Nanobody substitutions at a helical surface of EthD

The target is EthD, an ethyl tert-butyl ether degradation protein from Mycobacteriales. The site is mostly helical, with one stretch carrying K19, D22, Y23, N26, V27, P30, L31, E34 and R35 and another carrying E97, E100, D101 and R104. Loop residues I15 and F105 complete it.

Target sequence: MSVHLIFCVKRLETISQEKFLDYWHNVHGPLVRERAEVLGILRYEQAHPVPGNPAGPIAQLRGAPDPFDGVASLWFESLEQFQAGGSTPEGRRAAGELLEDEKRFIDLEKSPLWLADDRVVV

Starting nanobody: QVQLVESGGGSVQAGGSLRLSCAASGKTDRVYAYGWFRQAPGKEREGVAALQPIIDLPYYADSVKGRFTVSLDNAKNTVYLQMNSLKPEDTALYYCAASTVPILRPLRPEEYDYWGQGTQVTVSA

Predicted complex (target, then binder):
């Protein structure tokens, strides 16, 4: 059963949203890509906010809180593959390197992360 | 395809200040990190300071924290190293470096693919 790691990202306060999105895609993204095989990552996507916040009125009608600065989605073949990737020496090193880079631009305390099992409805 | 030319080296008494410049030219929009390195006689080249230009994130060796400041002037494509409270131990040949790929260890010289020829800094007691 494939699993989906969801990471809702808040940027560090010292970084503008424009600079955060640029670094995330152009610097952090390639670092993840380079480590994808070792970590067992089948698919990696970054959801960037659409400029101008066109969903803002929809969110306001719901009384929604402010959105995150982005959402990372990673898919693994199974829970076992996710755990195995992080358990090898190479996988631990790769994961640690990505965490070090995340600390450079992400406010980790405000950025929830969890594993999900996708349920297709449409 | 990045060229780097250092300048601003010289001699100064301990406690003094110098500002090094590194003029970058070529495909500088492809630069993911700028670094300053130094090599004293009989020692290995060591990282001094570095800058990630997208988020303006500086890195410093413990030996220079609070004394040195790295910065970038985007209009001039020039990286600066402001060196204050200089010590005789800071005497070295200083190099500017650039990486055209994303890197994780900005103070490690093996991470960089373009180098300047260096500028000498001499700090007398």
């Amino acid at each position: 059963m494939s699993v989906h790691l969801i990471f809702c990202v808040k940027r560090l306060e010292t970084i503008s949203q424009e600079k955060f999105l640029d670094y995330w895609h152009n610097v952090h993204g390639p670092l993840v890509r380079e480590r994808a095989e070792v970590l067992g990552i089948l698919r990696y996507e970054q959801a960037h906010p659409v400029p101008g916040n066109p969903a803002g009125p929809i969110a306001q009608l719901r009384g929604a809180p402010d959105p995150f600065d982005g959402v990372a989605s990673l898919w693994f073949e199974s829970l076992e593959q996710f755990q195995a990737g992080g358990s090898t020496p190479e996988g631990r090193r790769a994961a640690g390197e990505l965490l070090e880079d995340e600390k450079r631009f992400i406010d980790l305390e405000k950025s929830p992360l969890w594993l999900a099992d996708d349920r297709v409805v449409v | 395809q990045v060229q780097l030319v250092e300048s601003g080296g010289g001699s100064v008494q301990a406690g003094g200040s110098l500002r090094l410049s590194c003029a970058a030219s070529g495909k500088t929009d492809r630069v993911y990190a700028y670094g300053w390195f130094r090599q004293a006689p009989g020692k290995e080249r060591e990282g001094v300071a570095a800058l990630q230009p997208i988020i303006d994130l500086p890195y410093y060796a413990d030996s220079v924290k609070g004394r040195f400041t790295v910065s970038l002037d985007n209009a001039k494509n020039t990286v600066y190293l402001q060196m204050n409270s200089l010590k005789p131990e800071d005497t070295a040949l200083y190099y500017c470096a650039a990486s055209t790929v994303p890197i994780l260890r900005p103070l490690r010289p093996e991470e960089y693919d373009y180098w300047g020829q260096g500028t000498q800094v001499t700090v007398s007691a």

Numbering is sequential along each chain, with no antibody scheme applied. All structures here are models, and every statement about binding is a prediction drawn from them, not a measurement.

Round 1. For L to E at position 104, in the nanobody's CDR3, the predicted binding verdict is strongly unfavorable. The leucine lies against target L31, E97 and D101, and its backbone hydrogen-bonds to target R104. The variant has no reliable pose, plausibly because glutamate removes a hydrophobic contact and brings negative charge to an acidic patch.

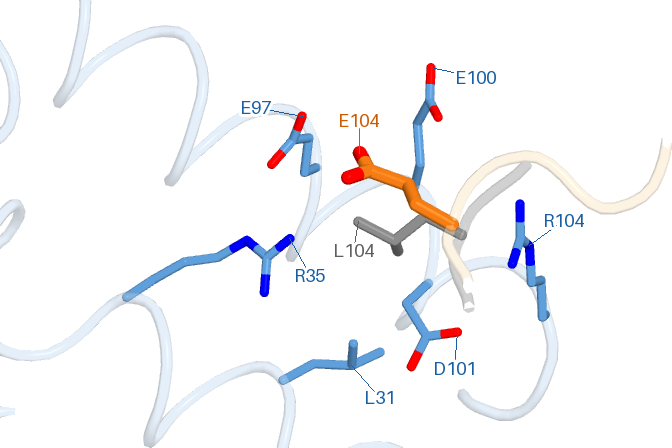
L to E at 104, overlaid on the earlier pose near target L31, E97 and D101, with the old side chain gray, the new one orange and target residues blue. Only one of the repeated predictions is pictured each time, with dashes for its possible hydrogen bonds; some don't hold up in repeat predictions, and the text doesn't count them.

Round 2. With L to Q at position 104, predicted binding deteriorates sharply from the starting design. Glutamine is neutral, yet this variant cannot be placed with confidence either. Charge repulsion is therefore unlikely to be the whole story, and the common loss is leucine's nonpolar surface.

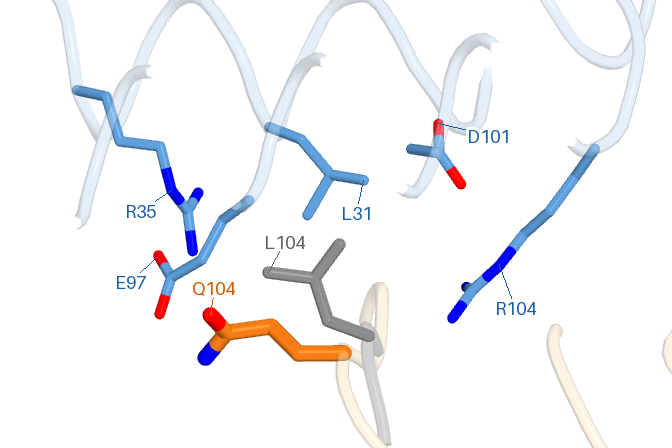
L to Q at 104, overlaid on the earlier pose near target L31, E97 and D101.

Round 3. The variant with I to Q at position 55, in CDR2, is expected to bind far less tightly. The isoleucine nestles against target I15, K19 and Y23, where the lysine's aliphatic stem can contribute to a greasy surface. An amide probably suits that surface poorly, and no convincing complex emerges.

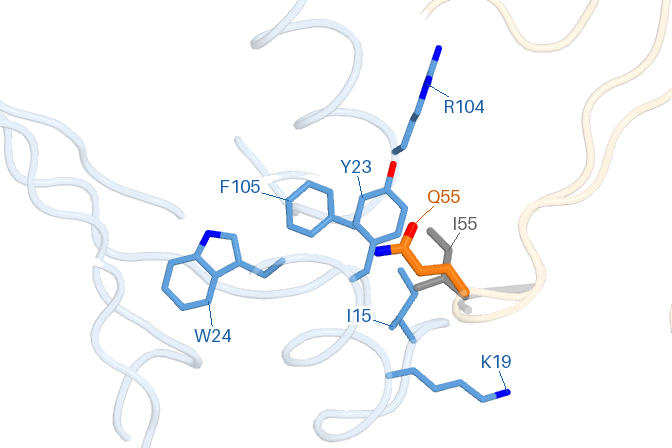
I to Q at 55, overlaid on the earlier pose near target I15, K19 and Y23.

Round 4. With I to S at position 55, the modelled interaction suffers badly. Serine is too short to replace the isoleucine's packing, and the pose is again uncertain. Since both a long and a short polar residue fare poorly, I infer that hydrophobicity matters here.

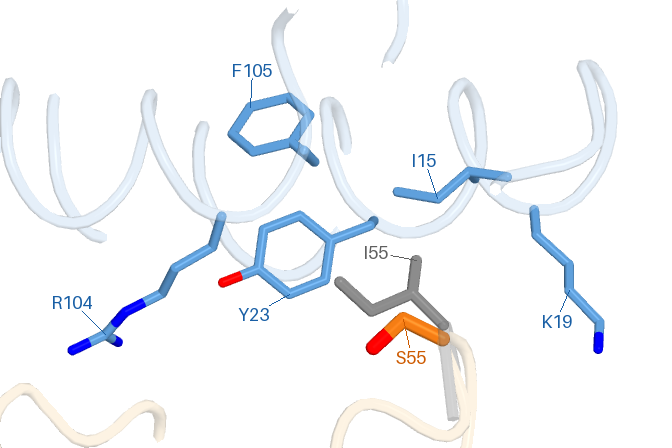
I to S at 55, overlaid on the earlier pose near target I15, K19 and Y23.

Round 5. For Y to L at position 32 together with P to A at position 102, the computed verdict is favorable, and both are carried forward. In CDR1, the tyrosine touches target N26 and V27, whereas leucine touches only V27. In CDR3, alanine keeps the proline's contacts with target V27 and L31 but drops P30. Smaller side chains may settle more easily against this helix, though this round cannot apportion the credit.

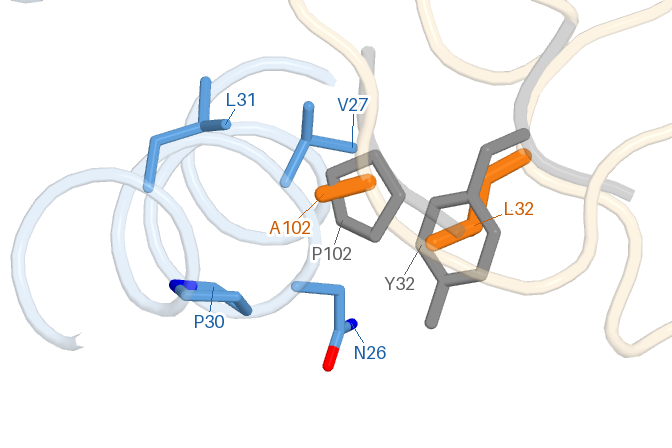
Y to L at 32 and P to A at 102, beside target N26, V27, P30 and L31.

Round 6. With R to D at position 105, predicted binding falls below the best design so far. The CDR3 arginine forms a salt bridge with target E100, although it also sits near the positive target R104. Aspartate makes no lasting contact, which suggests that the bridge is worth more than relief from that repulsion.

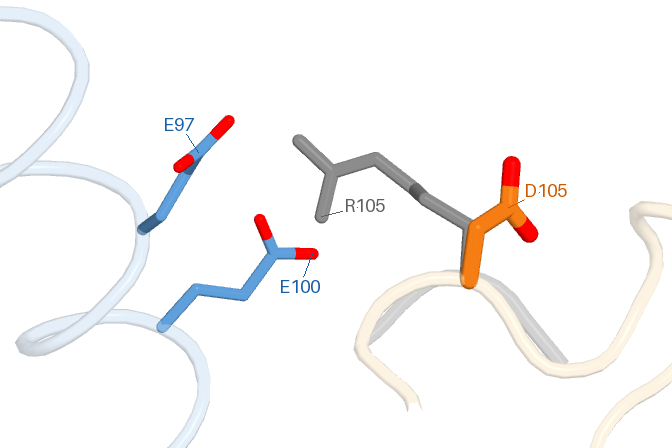
R to D at 105, with target E97 and E100.

Round 7. The variant combining I to Y at position 54 with Y to D at position 59 is predicted to bind much less tightly. In the best design so far, I54 rests on target K19, D22 and Y23, and Y59 on target R104. The double variant has no dependable pose. Crowding at 54 or the lost ring at 59 could each be responsible.

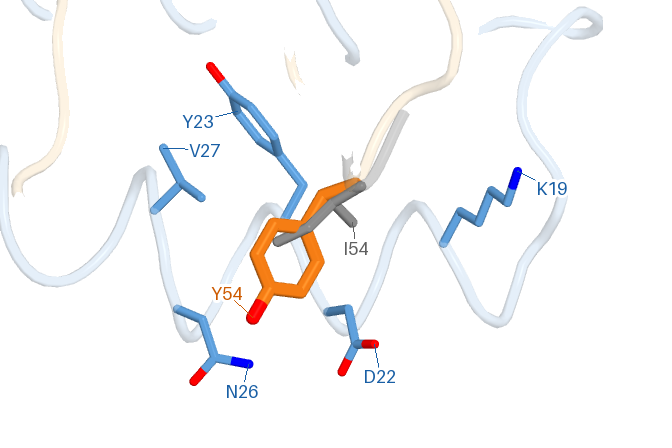
I to Y at 54, with target K19, D22 and Y23.

Round 8. With D to R at position 113, the modelled interaction benefits, and the arginine is kept. Neither side chain at this CDR3 position holds a contact with the target, so contacts do not explain the gain. An effect on loop conformation or longer-range electrostatics is conceivable.

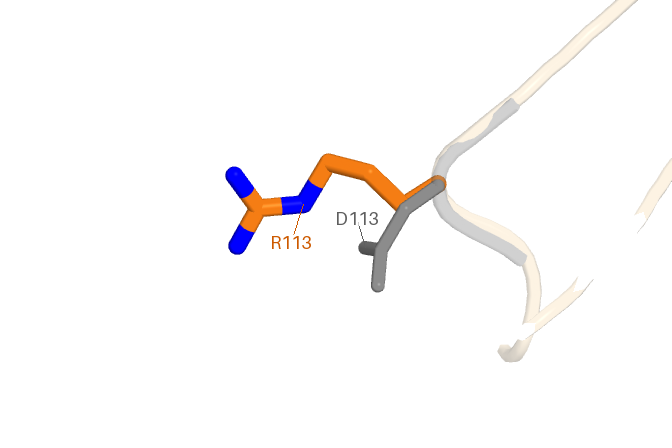
D to R at 113, with no target residue close enough to draw.

Round 9. For S to A at position 99, the predicted verdict is neutral. This CDR3 residue makes no persistent target contact in either form, and its hydroxyl appears to matter little. The best design so far retains serine.

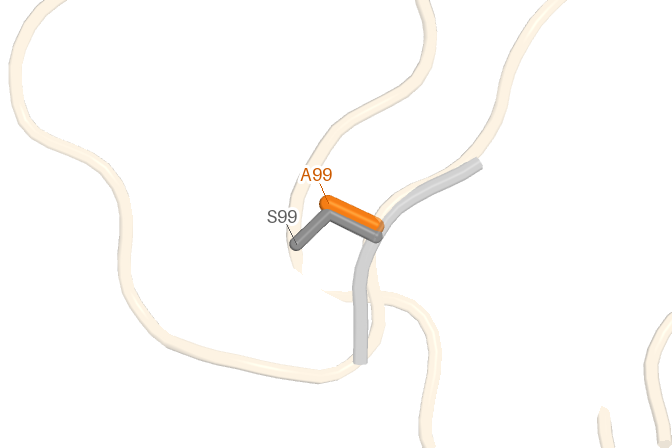
S to A at 99, with no target residue close enough to draw.

Round 10. With I to W at position 54, computed binding drops steeply. The isoleucine's fit against target K19, D22 and Y23 gives way to a complex that cannot be modelled reliably. The indole may simply be too large, which would make the tyrosine of round 7 suspect as well.

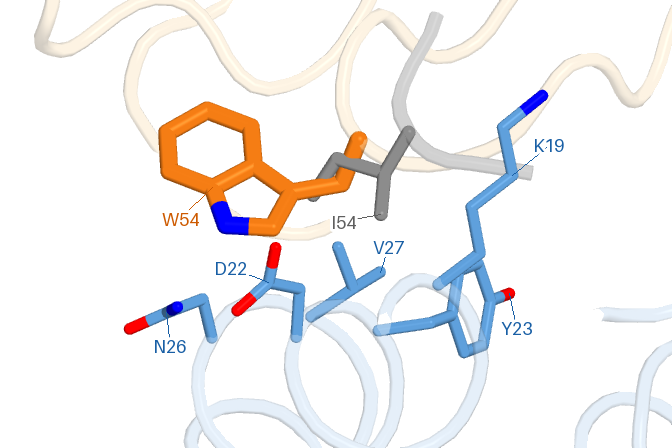
I to W at 54, with target K19, D22 and Y23.

Round 11. The variant with I to Q at position 55 and L to G at position 104 is expected to bind far more weakly. It gives up the side chains that meet target I15, K19 and Y23 at one end and E97 at the other, and no trustworthy pose remains. The glutamine was already damaging alone, so we cannot judge the glycine separately.

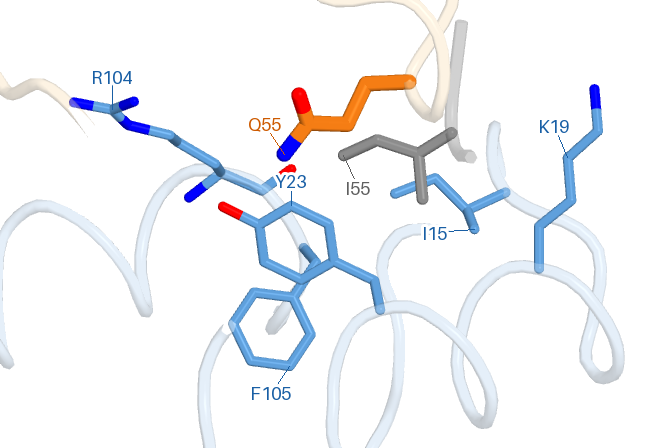
I to Q at 55, with target I15, K19 and Y23.

Round 12. With A to P at position 102, the predicted interaction suffers. This reversal restores the contact with target P30 alongside V27 and L31, so touching more residues is not necessarily better. It also isolates part of round 5: alanine is preferred in this background, perhaps because proline's ring constrains the loop. Alanine stays.

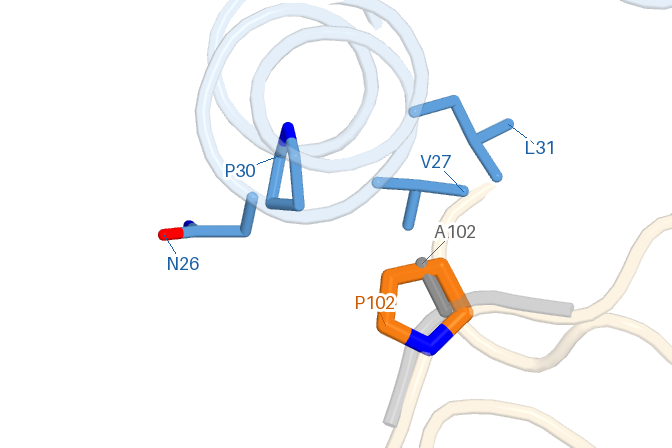
A to P at 102, with target V27, P30 and L31.

Round 13. For I to L at position 54, the computed verdict is strongly unfavorable. Leucine still meets target D22 and Y23 but misses K19. Nearby, the nanobody's Q52 loses target Y23 and its I55 loses K19, while L32 gains a contact with target V27. Leucine and isoleucine are isomers, so bulk alone cannot explain this position. Isoleucine's particular β-branched shape seems to help seat CDR2.

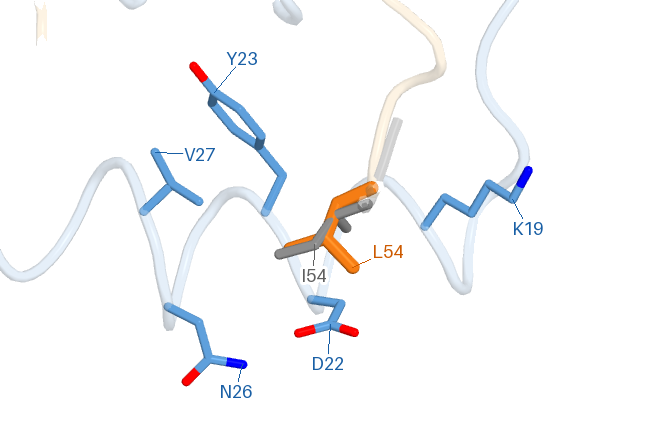
I to L at 54, with target K19, D22 and Y23.

Round 14. With A to D at position 102, predicted binding deteriorates severely. Alanine's methyl group lies on target V27 and L31, and the aspartate variant finds no credible pose. Burying a carboxylate there would probably cost hydration with nothing to compensate.

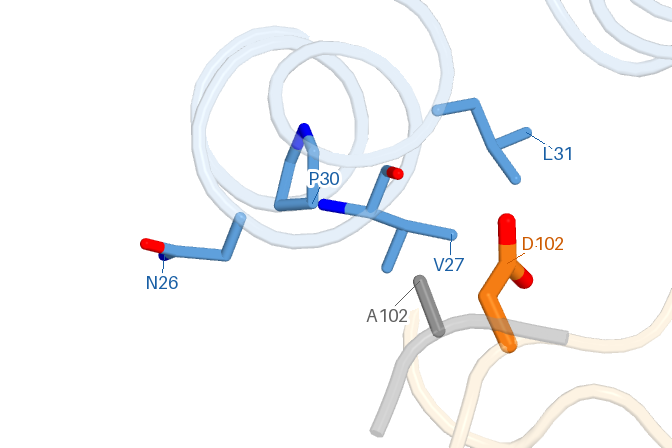
A to D at 102, with target V27, P30 and L31.

Round 15. The variant with D to V at position 29, in CDR1, is predicted to bind more tightly, and valine is kept. Neither residue engages the target consistently, but the nanobody's R30 now forms a salt bridge with target D22, and its Y59 gains a hydrogen bond to target R104. Removing the neighboring negative charge may free R30 to reach across.

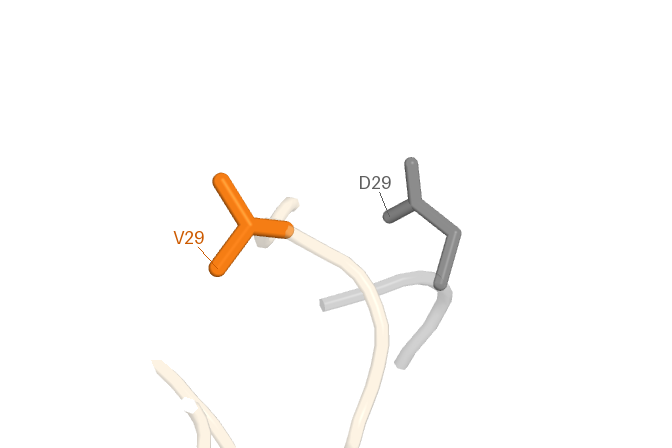
D to V at 29, with the old binder overlaid on the new pose and no target residue close enough to draw.

The best design overall carries D to V at 29, Y to L at 32, P to A at 102 and D to R at 113. Its predicted binding is far better than that of the starting nanobody, and its interface is modelled with confidence.

Final nanobody: QVQLVESGGGSVQAGGSLRLSCAASGKTVRVLAYGWFRQAPGKEREGVAALQPIIDLPYYADSVKGRFTVSLDNAKNTVYLQMNSLKPEDTALYYCAASTVAILRPLRPEEYRYWGQGTQVTVSA

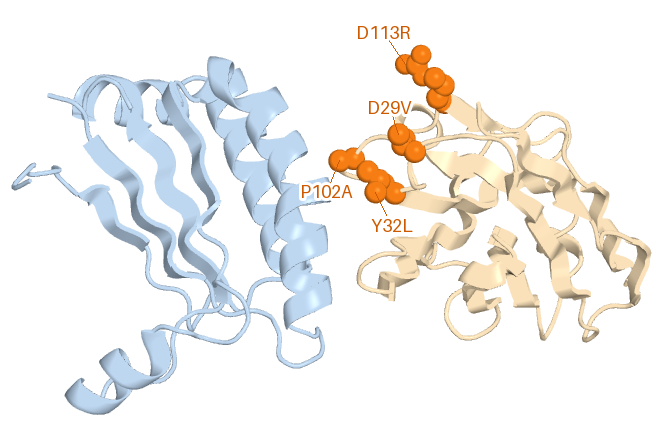
The final complex, with the target pale blue, the nanobody pale orange and the side chains that differ from the start as orange spheres.

For this target, the predictions favor closely fitted aliphatic side chains at the main contacts. In CDR2, that means isoleucine at 54 against target D22 and Y23, and at 55 against target I15, K19 and Y23. In CDR3, it means a small alanine at 102 on target V27, P30 and L31, and leucine at 104 on target L31 and E97, with its backbone bonded to target R104.

Around these, the models favor arginines that reach the target's acids: R105 to E97 and E100, and R30 to D22. The nanobody's Q52 lies on target Y23, and its L57 and Y59 on target R104, though none of these three is tested alone, nor is R30 or L32. Valine at 29 and arginine at 113 are preferred over aspartate without contacting the target directly.

The predictions argue against polar residues at 55 and 104, tryptophan or even leucine at 54, proline or aspartate at 102, and charge reversal at 105.